Target, an EthD family reductase from Agromyces (possibly a single domain of it): MDEVKLSLIIEVPARPVEFESAFPALLDLAGTMPGLLRIETARIFPCRDGSPSPVHRTLDLYFDSYRTASRATDTPLAKTFFDGLTGAGGRFTRLLGHVETHATACAVPSGMQWPAREAALAGQAA

Starting binder, a nanobody of 114 residues: QVQLQESGGGLVQAGGSLRLSCAASGSIASIGIWGWYRQAPGKQREFVAISLDFLTDYAGSVKGRFTISRDNAKNTVYLQMNSLEPEDTAVYYCNVLRNFRDYWGQGTQVTVSA

Structure prediction before any mutation:
């Protein structure tokens, strides 16, 4: 089953320093969601032309399924977390999505030795 | 090592009030999120109240009757429990959540008689 993630796209708050002061506690609170596999967050760079990005941070919460994510986000502490983001001055968009992972390693050229014709093995084909 | 010490539990008649206190000691550089949880006999531990610097929240069953407050200078959190009902009978636990780690107190018994 593919992982599911809840992505929060957090706009630049009116008082970014105050938001950032609150953010570690909000991360701790997000960590209480049942079934959460991991958290990733990113501070967003300025746009390529040097202008400010409209997005301040992204926050991604990973789960093993849609059902797990849906249940975790309906808990009382999860509601406190979302209210806390708003209370700290964060406006955000919630997006729930299937995670797709694409490898980008170089392919081995055709004709090079690899058990020849066998039979690429499932445990070795990873 | 962080230690949390609850106090203020006891026996009270329905409709009564109690105030629980929880003080932190040990080497916490800063206190994160304070919480109160409870566990009734034969039940799982359940959320009661939580306090961040800018937000408090409560379980639906206690909203309007219980109030969490904190004194950061004393590293202490309080739970004011009003209009107590027999269903509030439980061991009440103080909790601190910091850097994804939970710290728990030993619990204090609250018993509400009919």
């Amino acid at each position: 089953m593919d992982e599911v993630k809840l992505s929060l796209i957090i706009e630049v708050p009116a008082r970014p320093v105050e938001f950032e002061s609150a953010f570690p506690a909000l991360l701790d609170l997000a960590g209480t969601m049942p079934g959460l596999l991991r958290i990733e967050t990113a501070r967003i760079f300025p746009c390529r032309d040097g202008s400010p990005s409209p997005v301040h941070r992204t926050l991604d919460l990973y789960f093993d399924s849609y059902r797990t994510a849906s249940r975790a986000t309906d808990t009382p502490l999860a509601k406190t977390f979302f209210d806390g983001l708003t209370g700290a001055g964060g406006r955000f968009t919630r997006l729930l999505g299937h995670v797709e992972t694409h490898a980008t390693a170089c392919a081995v050229p055709s004709g090079m030795q690899w058990p020849a014709r066998e039979a690429a093995l499932a445990g070795q084909a990873a | 090592q962080v230690q949390l010490q609850e106090s203020g539990g006891g026996l009270v008649q329905a409709g009564g009030s109690l105030r629980l206190s929880c003080a932190a000691s040990g080497s916490i550089a800063s206190i994160g999120i304070w919480g109160w949880y409870r566990q009734a006999p034969g039940k799982q531990r359940e959320f009661v109240a939580i306090s961040l610097d800018f937000l408090t929240d409560y379980a639906g069953s206690v909203k309007g009757r219980f109030t969490i407050s904190r004194d950061n200078a004393k590293n202490t959190v309080y739970l004011q429990m009003n209009s107590l009902e027999p269903e509030d009978t439980a061991v009440y636990y103080c909790n601190v959540l910091r850097n994804f780690r939970d710290y728990w107190g030993q619990g204090t018994q609250v018993t509400v008689s009919a």

The site was a largely helical surface, formed by target residues between Ala22 and Thr32 and between Pro76 and Ala88, plus Ile39 on a strand. The nanobody met it with all three binding loops (CDR1, CDR2 and CDR3) and with framework residue Phe47. Numbering is sequential along each chain and follows no antibody scheme. All structures and binding changes here were computed, and none was confirmed by measurement.

## Variant 1: Leu97 to Gln

With the edit of leucine 97 to glutamine, the predicted verdict for binding was severe impairment. Leu97, in CDR3, had rested against target Asp28, but the variant could not be placed reliably on the target. Glutamine's polar amide was probably a poor substitute for leucine's nonpolar branch in this space.

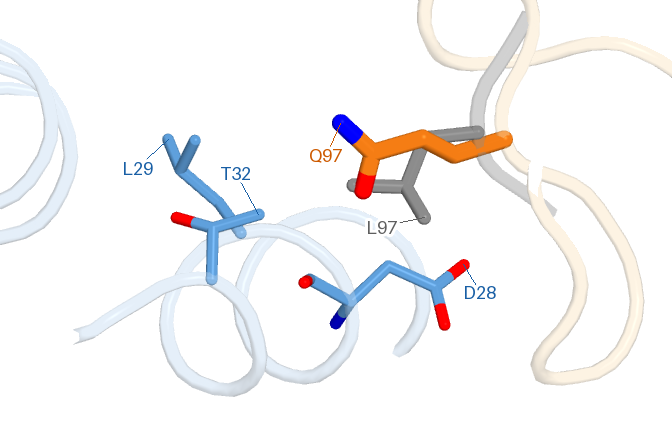
Leucine 97 to glutamine, overlaid on the earlier pose, with the old side chain gray, the new one orange, and target Asp28, Leu29 and Thr32 blue. Here and below, any dashes link polar atoms that lie close in one sampled model; some don't hold up in repeat predictions, and the text doesn't count them.

## Variant 2: Phe54 to Ser

When phenylalanine 54 to serine was introduced, binding was predicted to weaken sharply. This CDR2 ring had covered target Ala22, Leu26, Gly84, Gly87 and Ala88, and with serine no dependable complex emerged. Glycines and alanines leave room on a helix surface for a broad ring, and serine was presumably too small and polar to fill it.

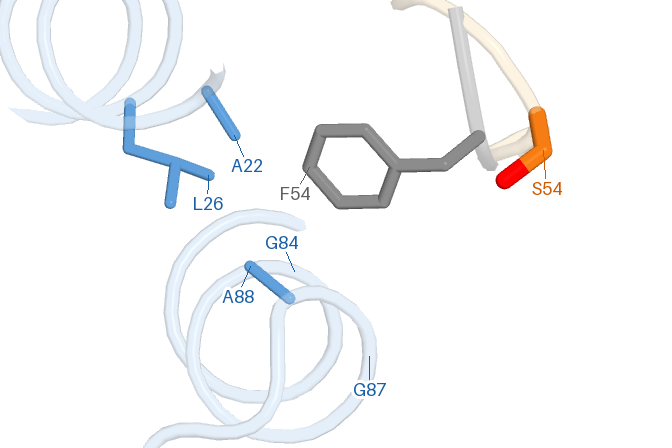
Phenylalanine 54 to serine, overlaid on the earlier pose, with target Ala22, Leu26, Gly84, Gly87 and Ala88.

## Variant 3: Asn99 to Ser

Changing asparagine 99 to serine left predicted binding about the same. Both residues made a backbone hydrogen bond to target Asp28 from CDR3, which suggests that asparagine's amide was dispensable. Binder Leu97 gained contact with target Thr32, to no clear benefit, and the starting design remained the running best.

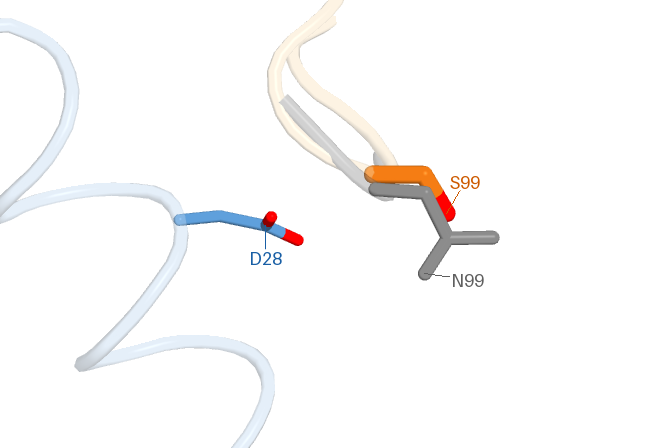
Asparagine 99 to serine, with target Asp28.

## Variant 4: Gly32 to Val

For glycine 32 to valine, the computed verdict was improvement. The CDR1 glycine had made no lasting contact, whereas valine packed against target Ala25, although binder Ile33 lost its contact with target Leu29. The added nonpolar surface may have outweighed that loss, and valine may also have stiffened the loop. This variant became the running best.

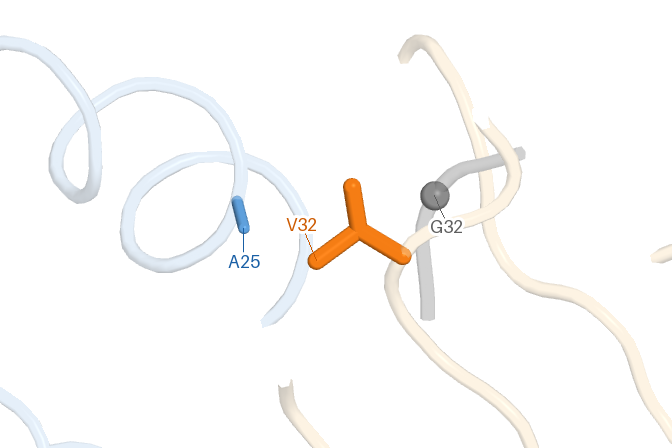
Glycine 32 to valine, with target Ala25.

## Variant 5: Phe54 to Leu

With phenylalanine 54 changed to leucine, binding was expected to weaken greatly. Leucine held none of the ring's contacts steadily. Binder Ile50 now met target Leu29, and binder Leu52 met target Thr80, but these gains did not compensate. Hydrophobicity alone seemed insufficient at position 54, where a flat ring covered more than a branched chain could.

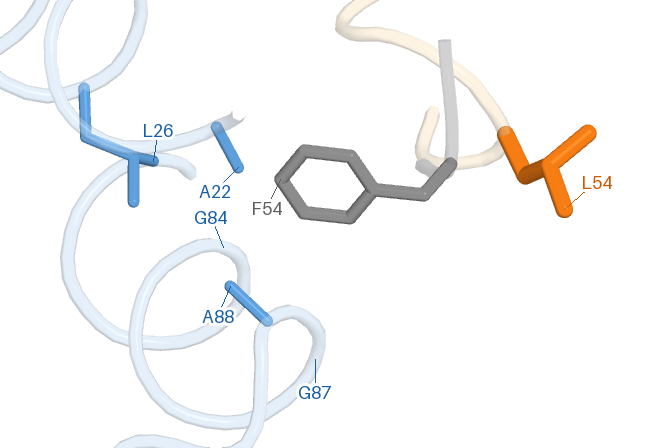
Phenylalanine 54 to leucine, with target Ala22, Leu26, Gly84, Gly87 and Ala88.

## Variant 6: Ile50 to Leu

Putting leucine in place of isoleucine 50 resulted in a large predicted loss of binding. Ile50, in CDR2, had only grazed target Leu29, Leu77 and Thr80, yet the variant's placement became uncertain. Such light contacts did not explain the loss. Isoleucine branches closer to the backbone than leucine, and that shape may have supported the loop.

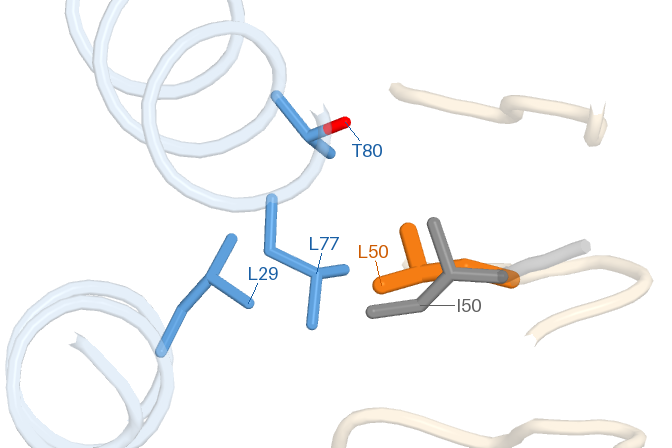
Isoleucine 50 to leucine, with target Leu29, Leu77 and Thr80.

## Variant 7: Phe100 to Tyr

The predicted verdict on phenylalanine 100 to tyrosine was severe impairment. In CDR3, Phe100 had nestled against target Leu27, Asp28, Gly31 and Ile39 and made a backbone hydrogen bond to Asp28. Tyrosine yielded no trustworthy binding arrangement. Its hydroxyl perhaps lacked either room or a polar partner in this mostly nonpolar patch.

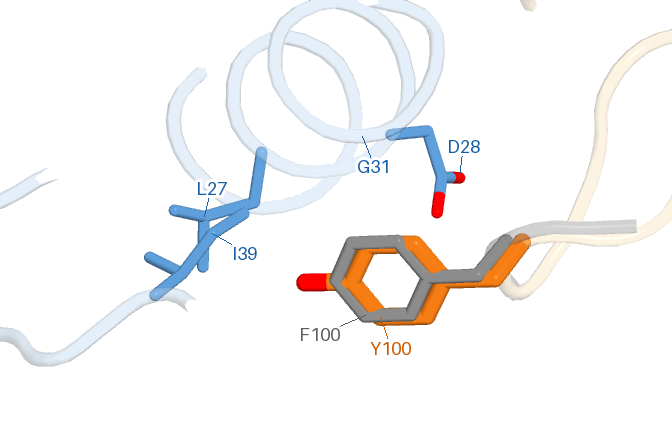
Phenylalanine 100 to tyrosine, with target Leu27, Asp28, Gly31 and Ile39.

## Variant 8: Phe54 to Trp

When phenylalanine 54 to tryptophan was introduced, binding was predicted to improve. Tryptophan kept the contacts with target Ala22, Leu26, Gly84, Gly87 and Ala88 and added a hydrogen bond to the backbone of Gly84. Binder Leu97 also reached target Leu29. The indole likely suited this patch by pairing a broad aromatic face with an NH donor. Trp54 joined Val32 in the running best.

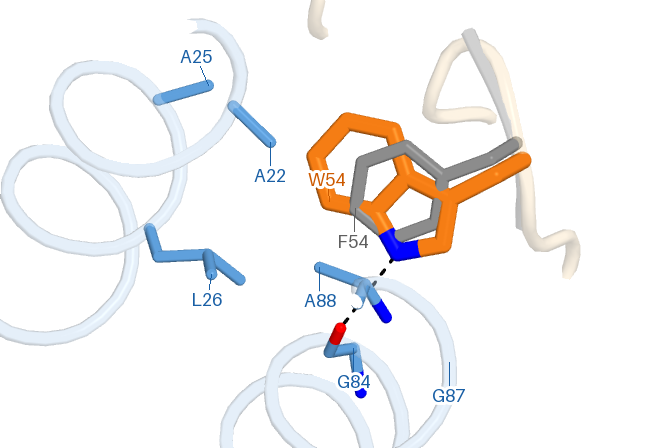
Phenylalanine 54 to tryptophan, with target Ala22, Ala25, Leu26, Gly84, Gly87 and Ala88.

## Variant 9: Leu97 to Phe

The edit of leucine 97 to phenylalanine brought a steep loss of computed binding. Leu97 by then lay against target Asp28, Leu29 and Thr32, and the variant found no convincing fit. Together with the glutamine result, this suggested a space that needed a nonpolar side chain but could not take a bulky ring.

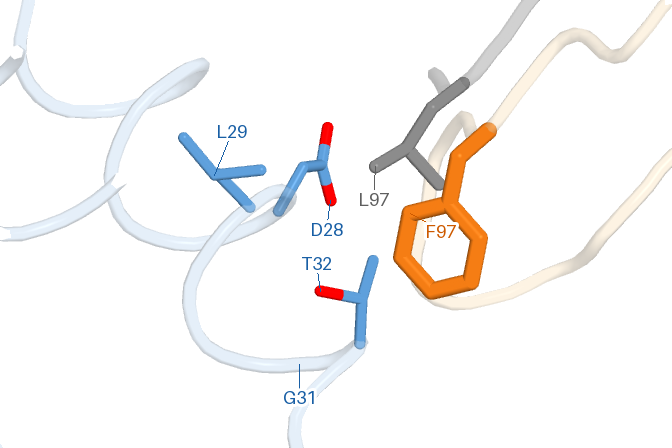
Leucine 97 to phenylalanine, overlaid on the earlier pose, with target Asp28, Leu29, Gly31 and Thr32.

## Variant 10: Asn99 to Phe

For asparagine 99 to phenylalanine, the modelled verdict was major impairment. The backbone hydrogen bond to target Asp28 survived, so the contacts did not account for the drop. Since serine had been tolerated, the loop may have needed a small or polar residue here.

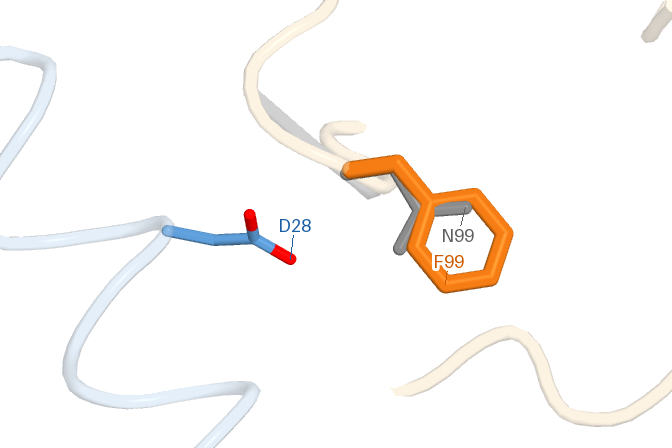
Asparagine 99 to phenylalanine, with target Asp28.

## Variant 11: Asn99 to Ser

When asparagine 99 to serine was tried again, now alongside Val32 and Trp54, binding was predicted to stay about the same. Serine again preserved the backbone hydrogen bond to target Asp28, so the two small polar residues appeared interchangeable. The running best kept asparagine.

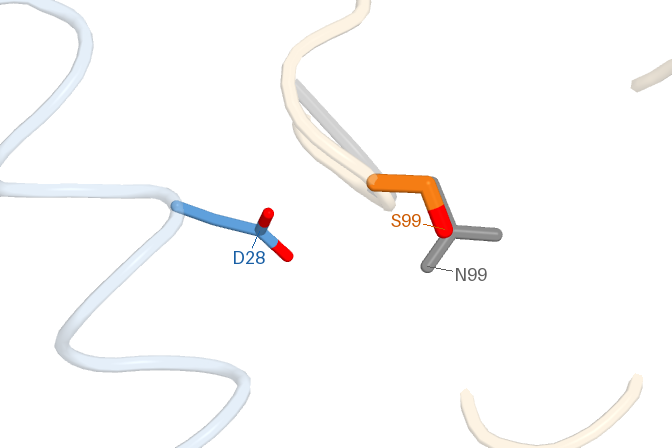
Asparagine 99 to serine, with target Asp28.

## Variant 12: Phe100 to Asn

Replacing phenylalanine 100 with asparagine produced a large predicted loss of binding. The backbone hydrogen bond to target Asp28 remained, but the packing against Leu27, Asp28, Gly31 and Ile39 vanished. Elsewhere, binder Leu55 gained contact with target Thr80, while binder Leu97 parted from target Leu29. The tyrosine and asparagine results both pointed to a need for a wholly nonpolar ring.

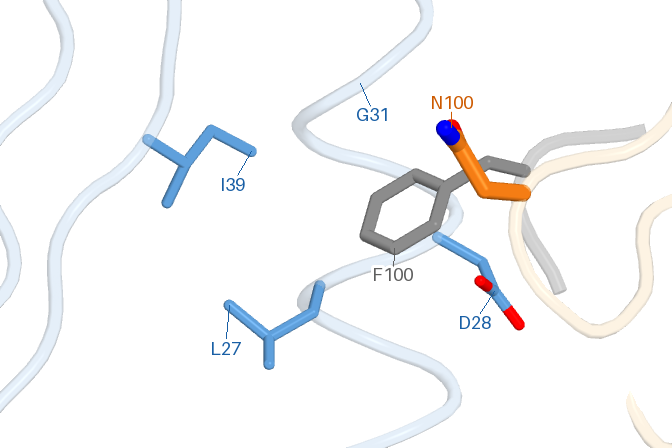
Phenylalanine 100 to asparagine, with target Leu27, Asp28, Gly31 and Ile39.

## Variant 13: Ser30 to Arg

With serine 30 changed to arginine, the predicted verdict was improvement. Neither residue touched the target consistently from this CDR1 position, so direct contacts offered no explanation. Long-range attraction to acidic target residues or an effect on loop shape was possible, but speculative. Arg30 was carried into the running best with Val32 and Trp54.

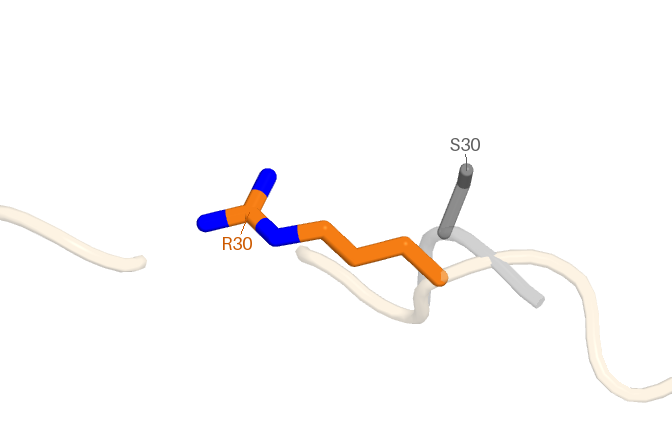
Serine 30 to arginine, with no target residue near enough to be drawn.

## Variant 14: Arg98 to Gln

When arginine 98 to glutamine was introduced, binding was computed to weaken sharply. Both CDR3 residues merely brushed target Asp28, but binder Val32 lost contact with target Ala25, and binder Leu52 and Leu97 both lost target Leu29. Arginine may have held the loops in position, or its charge may have complemented Asp28 from a distance.

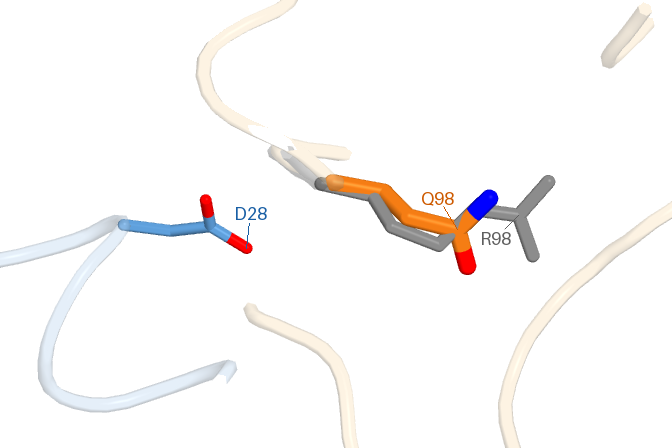
Arginine 98 to glutamine, with the old binder overlaid on the new pose, beside target Asp28.

## Variant 15: Ile33 to Trp

Exchanging isoleucine 33 for tryptophan resulted in a heavy loss of predicted binding. In the running best, this CDR1 residue touched target Ala25 and, once again, Leu29. The variant could not be positioned with any certainty, probably because the indole was too large for the space against that helix.

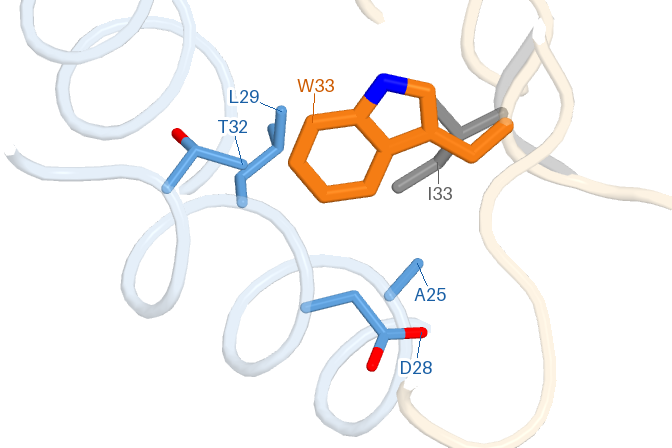
Isoleucine 33 to tryptophan, overlaid on the earlier pose, with target Ala25, Asp28, Leu29 and Thr32.

## Variant 16: Trp54 to Leu

For tryptophan 54 to leucine, the computed verdict was severe impairment. Leucine gave up both the ring's packing and its hydrogen bond to target Gly84, and binder Leu52 slipped off target Leu29. Binder Asp57 no longer sat near the like charge of target Asp83, but any relief was evidently too small. The position again appeared to need a large aromatic residue.

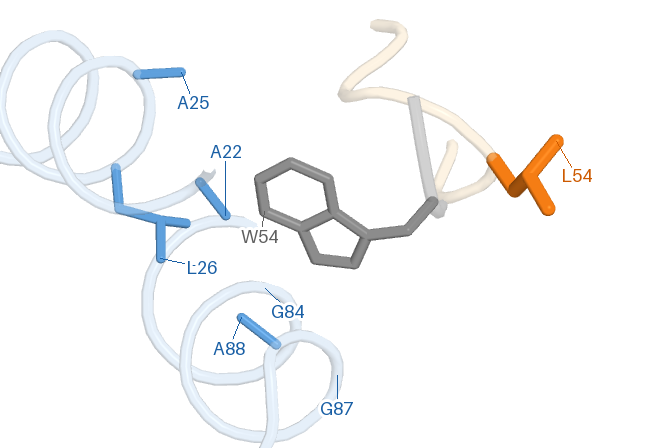
Tryptophan 54 to leucine, with target Ala22, Ala25, Leu26, Gly84, Gly87 and Ala88.

## Variant 17: Leu52 to Gln

With leucine 52 changed to glutamine, binding was predicted to weaken greatly. Leu52, in CDR2, had leaned on target Leu29, and the variant gave no reliable complex. A polar amide was likely a poor replacement in a contact between two leucines.

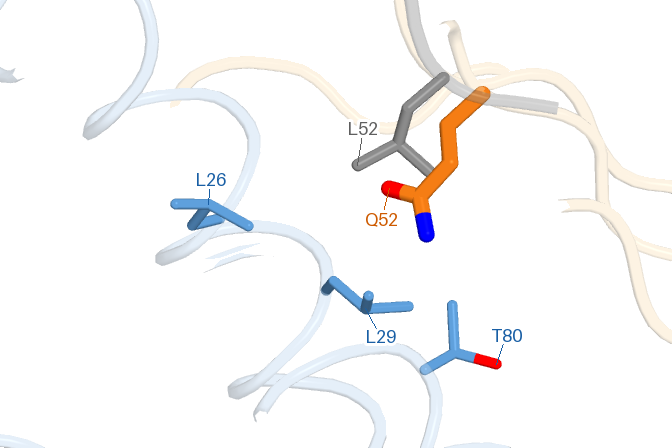
Leucine 52 to glutamine, with target Leu26, Leu29 and Thr80.

## The final design

The best design overall was variant 13, which carried serine 30 to arginine, glycine 32 to valine and phenylalanine 54 to tryptophan. It was predicted to bind far better than the starting design, and its interface was modelled with confidence.

Final sequence: QVQLQESGGGLVQAGGSLRLSCAASGSIARIVIWGWYRQAPGKQREFVAISLDWLTDYAGSVKGRFTISRDNAKNTVYLQMNSLEPEDTAVYYCNVLRNFRDYWGQGTQVTVSA

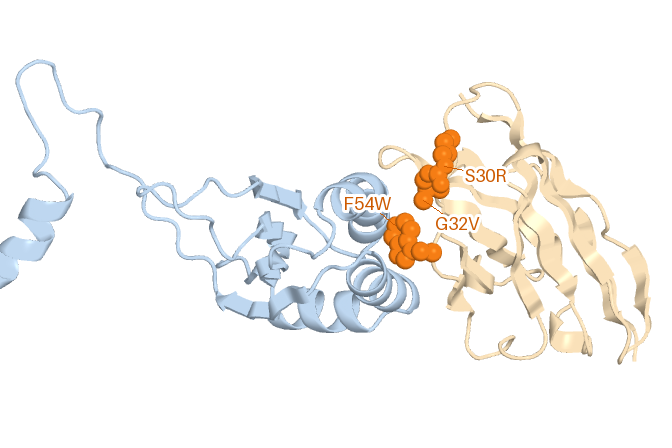
The final complex, with the target pale blue, the binder pale orange, and the changed side chains Arg30, Val32 and Trp54 as orange spheres.

## What this target wants from a binder

The predictions favored two aromatic anchors on the binder. Position 54 did best with tryptophan, which covered the target's glycine- and alanine-rich patch and hydrogen-bonded to Gly84. Position 100 did best with phenylalanine, set against target Leu27, Asp28, Gly31 and Ile39. Between them, the predictions favored aliphatic side chains: binder Val32, Ile33, Leu52 and Leu97 along the target helix bearing Ala25 and Leu29, and Ile50 against target Thr80.

Binder position 99 accepted asparagine or serine while making a backbone hydrogen bond to target Asp28. Arginine was favored at positions 30 and 98, for reasons that remained uncertain. Binder Phe47 met target Pro76 and Leu77, binder Leu55 met target Asp83, and binder Asp57 formed a salt bridge with target Lys79 and a hydrogen bond to Thr80, but none of these positions was varied.

The predictions argued against non-aromatic residues at position 54, polar groups at 52, 97 and 100, and bulky rings at 33, 97 and 99. Even conservative edits, such as isoleucine 50 to leucine and phenylalanine 100 to tyrosine, carried large predicted costs.